The starting design is a 70-residue minibinder that lays its first helix across a largely helical patch of NADH-quinone oxidoreductase subunit C from a candidate division WOR-3 bacterium.

Target sequence: MESTKMKMEEKVVEELKNILGNLGEVWIQREKRVYAKVPKNLVLPLLAFLKDKGFHQLTAITCVDWLKKGKFELIYNLFSLNYEGVHVFIKTELERDKETMSSAIEIYPMAFDYEREIHEMFGIVFEGHPRLDNFILEDWDGPPPMRKDFDTAKYVEEKYGVKDYTEELWRRREQPYREEKDE

Starting binder: GPPITPEGVLALAEAYVRHSRSPSAEDVGEAILGYPSADEVFAAVDERGPDSIDDNFREFIEEAREALAQ

All structures and binding outcomes here are computational estimates, and none has been measured. The binder's Ala11, Leu12, Ala15 and Tyr16 cover a hydrophobic surface formed by target Ile19, Leu44, Pro45, Leu46, Ala48 and Phe49. Binder Arg18 and His19 engage target Asp52. Before the helix, Pro2 and Ile4 make backbone hydrogen bonds to target Asn22; after it, Ser20 and Arg21 bond to target Glu106. Each round makes substitutions in the best binder so far, the current lead.

Would the Ile4Val variant outcompete the starting design for the target? Plausibly not; they are predicted to be evenly matched. Valine, one carbon shorter, still touches target Leu20 and Leu23 and keeps the backbone bond to Asn22. Binder Tyr35 also reaches target Leu23, without evident benefit. The starting design stays.

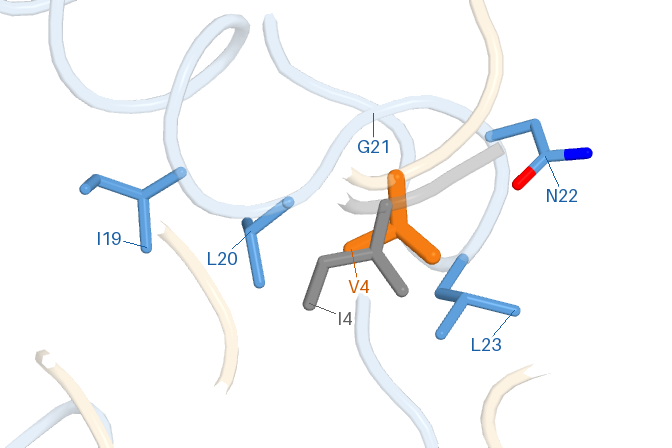
Ile4Val beside target Leu20, Asn22 and Leu23, with the old side chain gray, the new one orange and target residues blue. Throughout, dashed lines are the polar contacts of just the one model drawn; the description keeps to bonds found in a majority of the models.

Would Leu12Tyr, Arg18Gln, Ile32Thr and Leu33Val together make binding weaker or stronger? Far weaker, by prediction, with no reliable bound arrangement. Tyrosine may crowd the hydrophobic site of Leu12, and glutamine cannot keep the salt bridge to target Asp52. The other two replace residues without steady target contacts and might disturb the binder's fold.

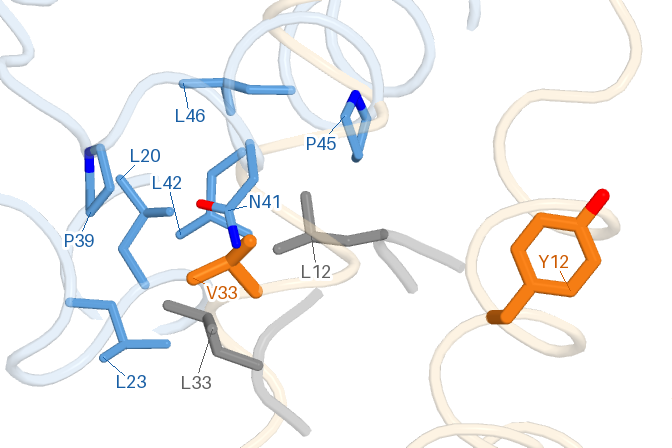
Leu12Tyr and Leu33Val laid onto the earlier pose, near target Leu23, Pro45, Leu46 and Phe49.

Do Ile4Lys, Gly8Val and Arg18Glu make this a weaker binder? Yes, it is expected to be much weaker, and its placement becomes uncertain. Glutamate would face the like charge of target Asp52, while lysine would bring a charge against target Leu20 and Leu23. Either could hurt, as could valine's bulk.

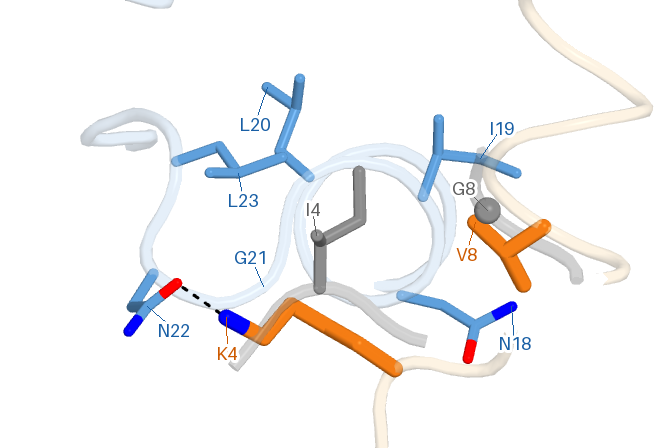
Ile4Lys and Gly8Val near target Ile19, Leu20 and Leu23.

Does a variant with Gly8Ala and Ser20Phe bind less or more avidly than the current lead? More avidly, as modelled, and it becomes the lead. Alanine rests against target Ile19, which glycine only grazed, and it generally stabilizes helices. Phenylalanine trades serine's hydrogen bond to target Glu106 for a glancing contact, and binder Tyr35 meets target Leu23. Ala8 offers the simpler explanation, but neither substitution is tested alone.

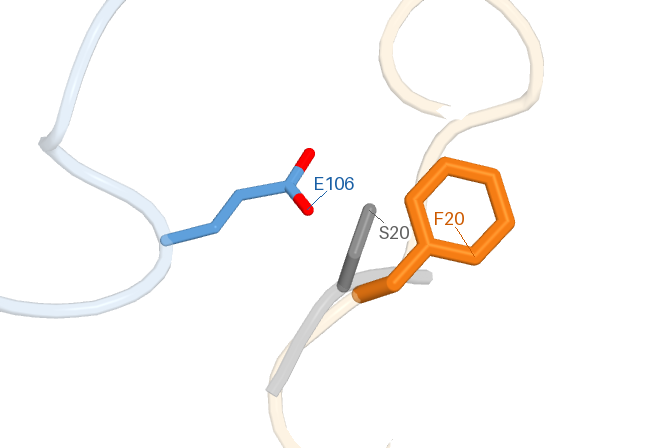
Ser20Phe beside target Glu106.

Would Pro2Lys outcompete this new lead? No, it is predicted to lose. The backbone hydrogen bond to target Asn22 survives, so the contacts do not explain the loss. Proline's rigidity may help hold the loop in shape.

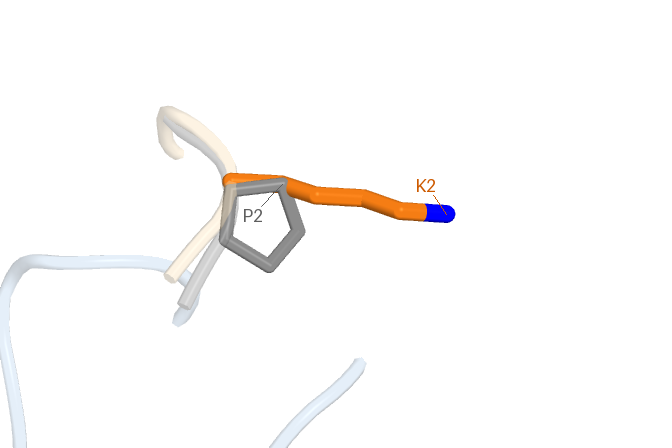
Pro2Lys, with no target residue near enough to be drawn.

Would Pro2Arg, Tyr16His and Arg18Met weaken binding or strengthen it? They are computed to weaken it greatly, leaving no dependable pose. Methionine cannot form the salt bridge to target Asp52, histidine offers target Leu44 and Pro45 a smaller, more polar ring, and Pro2 is lost again. All three may contribute.

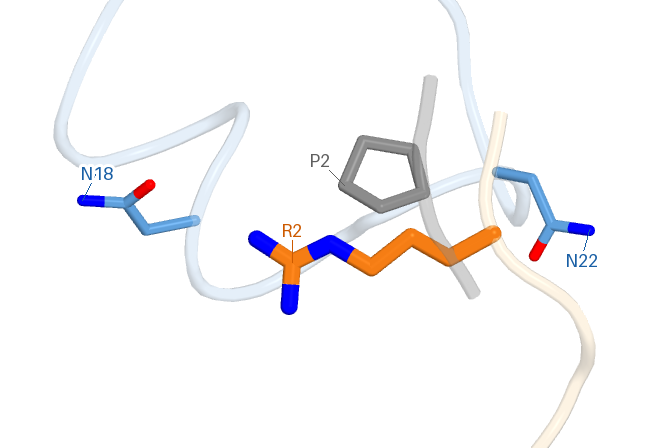
Pro2Arg near target Asn18 and Asn22.

Is the binder weaker with Ala11Leu, Tyr16His and Phe20Leu? Yes, weaker in the prediction. Each new side chain finds a partner: Leu11 meets target Ile19, His16 keeps target Leu44 and Pro45, and binder Leu20 leans on target Glu106. However, binder Ala31 and Ile32 lose their respective contacts with target Asn41 and Pro45, suggesting that the binder sits less well overall.

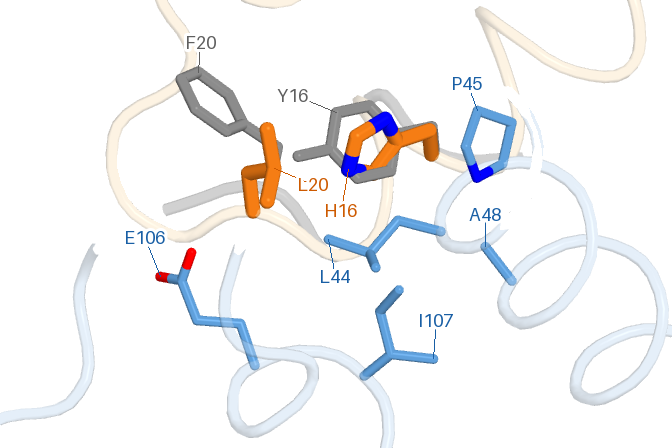
Tyr16His and Phe20Leu with target Leu44, Pro45, Glu106 and Ile107.

Do Pro3Arg and Ala8Met give less or more avid binding? Far less avid binding is expected, and no convincing complex emerges. Pro3 only brushes target Gly21 and Asn22, but may stiffen the loop. Ala8 already touches target Ile19, so a long methionine may lack room.

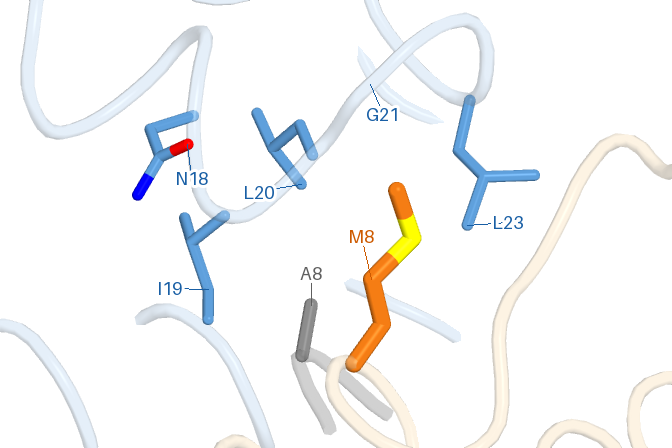
Ala8Met near target Ile19, Leu20 and Leu23.

Would Phe20Ile outcompete the current lead? Probably not; the two are modelled as about equal, and Phe20 stays. Isoleucine lies against target Glu106 and Ile107, whereas phenylalanine only skims Glu106. Added contact need not mean a better design.

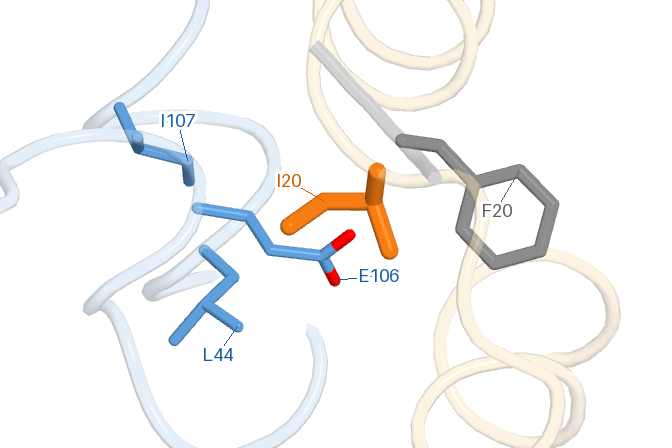
Phe20Ile with target Leu44, Glu106 and Ile107.

Would the Glu63Ile variant bind more weakly or more strongly? More strongly, by prediction, and it takes the lead. Glutamate on the fourth helix has no lasting target contact, whereas isoleucine reaches target Leu23, Asn41 and Leu42, plausibly burying nonpolar surface. Binder Asn56 and Glu59 gain hydrogen bonds to target Asn41, and Asn56 also touches target Ser102. Binder Leu12, Ala31 and Ile32 give up contacts with target Leu46, Asn41 and Pro45, respectively, so the gain may reflect a shift in seating.

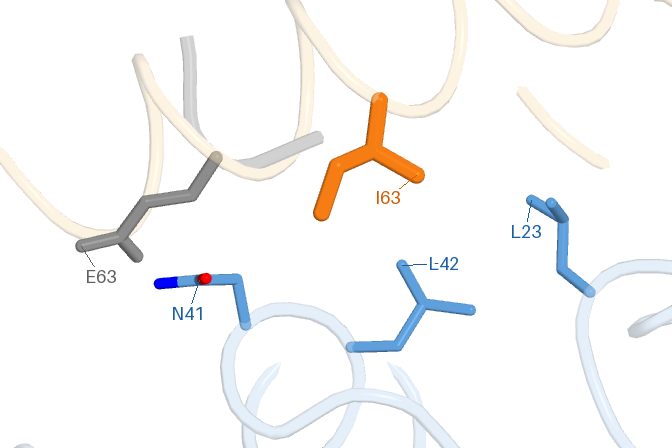
Glu63Ile, with the old binder laid onto the new pose, beside target Leu23, Asn41 and Leu42.

Do Ala11Arg, Leu12Gln, Arg21Lys and Phe60Tyr make a weaker binder? Yes, a far weaker one is predicted, without a trustworthy pose. Leu12 covers target Ile19, Pro45 and Phe49, while Phe60 covers target Asn41, Leu42 and Pro45. Putting polar groups into these mostly greasy sites is probably costly, though the individual effects cannot be separated.

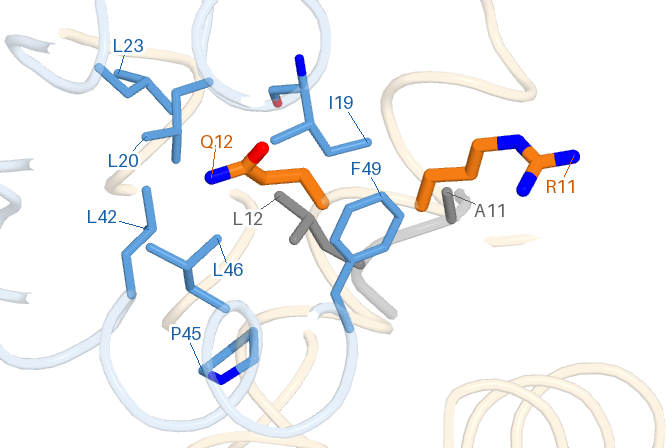
Leu12Gln and Ala11Arg laid onto the earlier pose, near target Ile19, Pro45 and Phe49.

With Tyr16Arg and His19Arg, is binding less or more avid? Much less avid, as computed, and the binder finds no clear position. Tyr16 covers target Leu44 and Pro45; His19 fits among target Ala48, Lys51 and Ile107 while hydrogen bonding to Asp52. Long, charged arginines seem poor replacements for these rings.

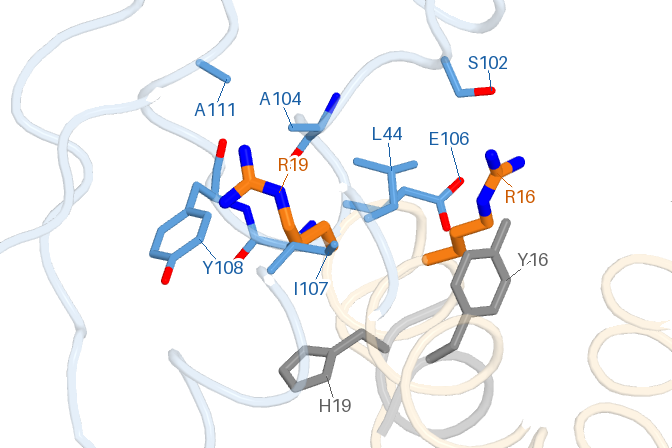
His19Arg and Tyr16Arg laid onto the earlier pose, near target Leu44, Glu106 and Ile107.

Would a variant carrying Ala11Tyr, Leu12Trp and Asn56Thr outcompete the current lead? No, it is expected to lose badly, with its binding geometry unresolved. Two large rings may overfill the space by target Ile19 and Phe49, and threonine may not reproduce asparagine's hydrogen bond to target Asn41.

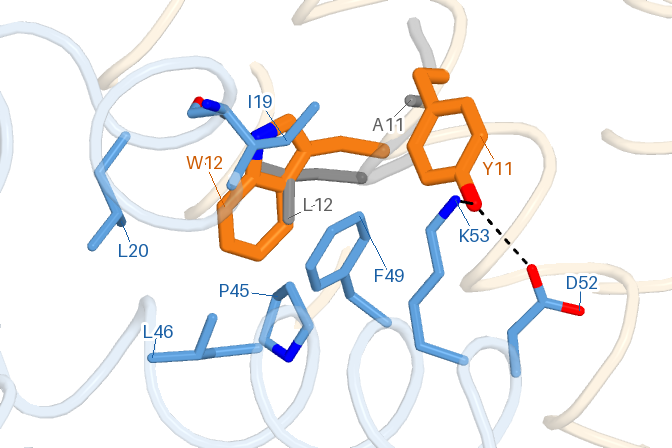
Leu12Trp and Ala11Tyr near target Ile19, Pro45 and Phe49.

Would Ile4Val, Pro23Arg and Pro36Ser make binding weaker or stronger? Stronger, the prediction says, and all three are carried forward. Where proline made no stable contact, Arg23 forms a salt bridge with target Glu106 and hydrogen bonds to target Ser102 and the Ser103 backbone. Binder Ser22 also bonds to Glu106, although binder Ile63 loses target Leu23 and Asn41. Val4 keeps isoleucine's contacts and Ser36 stays off the interface, making Arg23 the likeliest contributor, though it is not isolated.

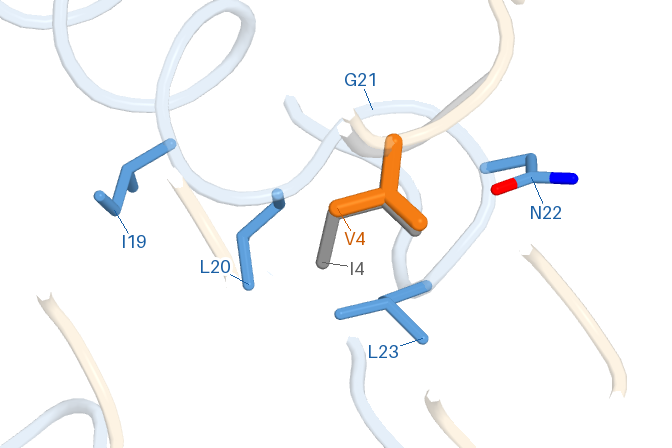
Ile4Val alongside target Leu20, Asn22 and Leu23.

Do Glu14Lys, Ser24Val, Ser52Asp and Glu59Lys weaken the binder? No, it is in fact modelled as stronger and becomes the lead. Only Lys59 touches the target, resting on Asn41 as glutamate did. Binder Arg21 gains a backbone bond to target Glu106, and Arg23 exchanges its bond to target Ser102 for contact with Leu44 and a bond to the Glu127 backbone. The benefit may be indirect, through loop shape or charge distribution.

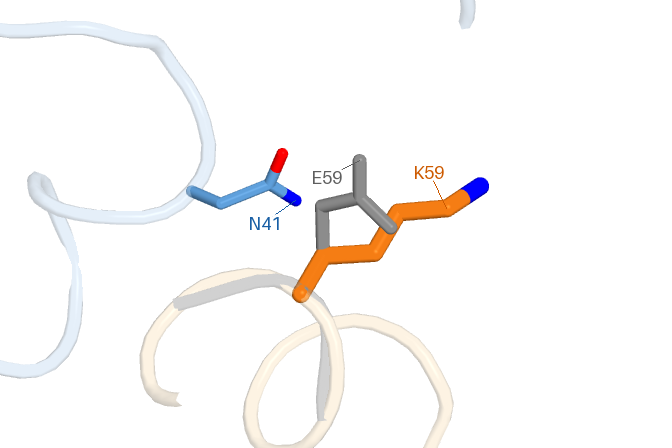
Glu59Lys beside target Asn41.

Does the Arg23Lys variant bind less or more avidly? About equally, by prediction, so Arg23 stays. Lysine still lies against target Leu44 but lacks the bonds to the backbone of target Ser103 and Glu127, and binder Asn56 loses its bond to the target Asn41 backbone. Those bonds appear dispensable here; a long, positive side chain may suffice.

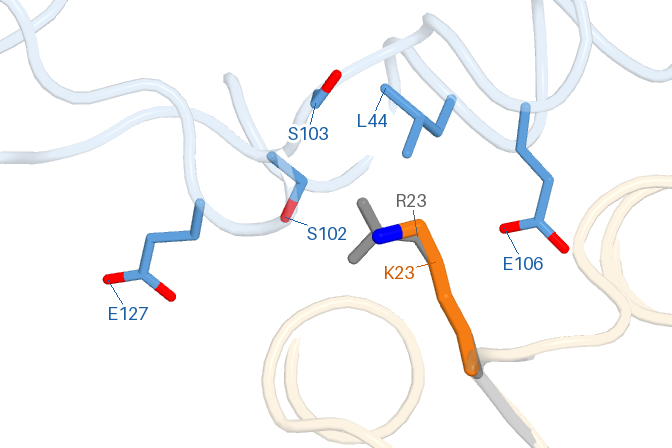
Arg23Lys with target Leu44, Ser103, Glu106 and Glu127.

Would Ile63Glu outcompete the current lead? Plausibly not; they are computed to be evenly matched, and Ile63 stays. Glutamate now touches target Leu42 and hydrogen bonds to Asn41, while binder Asn56 switches a hydrogen bond from target Asn41 to Ser102. Isoleucine's earlier advantage apparently depends on the surrounding sequence, which has since changed.

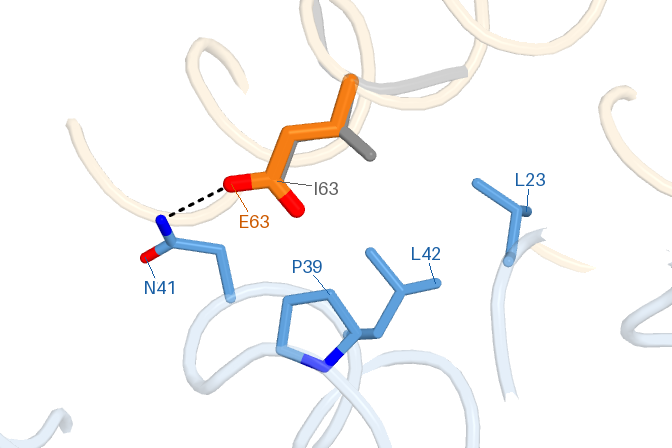
Ile63Glu with target Leu23, Asn41 and Leu42.

The best design overall carries Ile4Val, Gly8Ala, Glu14Lys, Ser20Phe, Pro23Arg, Ser24Val, Pro36Ser, Ser52Asp, Glu59Lys and Glu63Ile. It is predicted to bind far better than the start, with a confidently modelled interface.

Its sequence: GPPVTPEAVLALAKAYVRHFRSRVAEDVGEAILGYSSADEVFAAVDERGPDDIDDNFRKFIEIAREALAQ

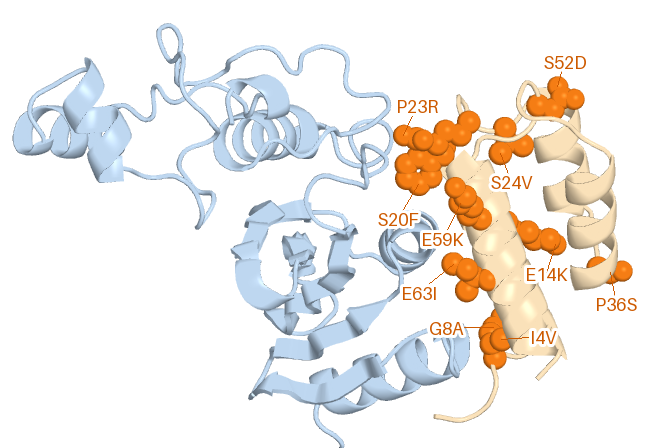
The whole final complex, with the target pale blue, the binder pale orange and side chains that differ from the start as orange spheres.

For this target, the predictions favor a closely fitted hydrophobic helix face: small Ala8 and Ala15, aliphatic Leu12 and aromatic Tyr16 over target Ile19, Leu44, Pro45, Ala48 and Phe49, with binder Arg18 and His19 pairing with target Asp52. Ahead of that helix, they favor Pro2 and either isoleucine or valine at position 4. After it, phenylalanine or isoleucine at 20 and arginine or lysine at 23 suit the region around target Leu44 and Glu106. On the fourth helix, Asn56 supplies hydrogen bonds and Phe60 a nonpolar ring around target Asn41, while position 63 ultimately accepts isoleucine or glutamate.

The predictions disfavor replacing Pro2 and, on the less certain evidence of combined substitutions, bulk at 8 or 11, polar or oversized residues at 12, charge at 4, and loss of Tyr16, Arg18 or His19.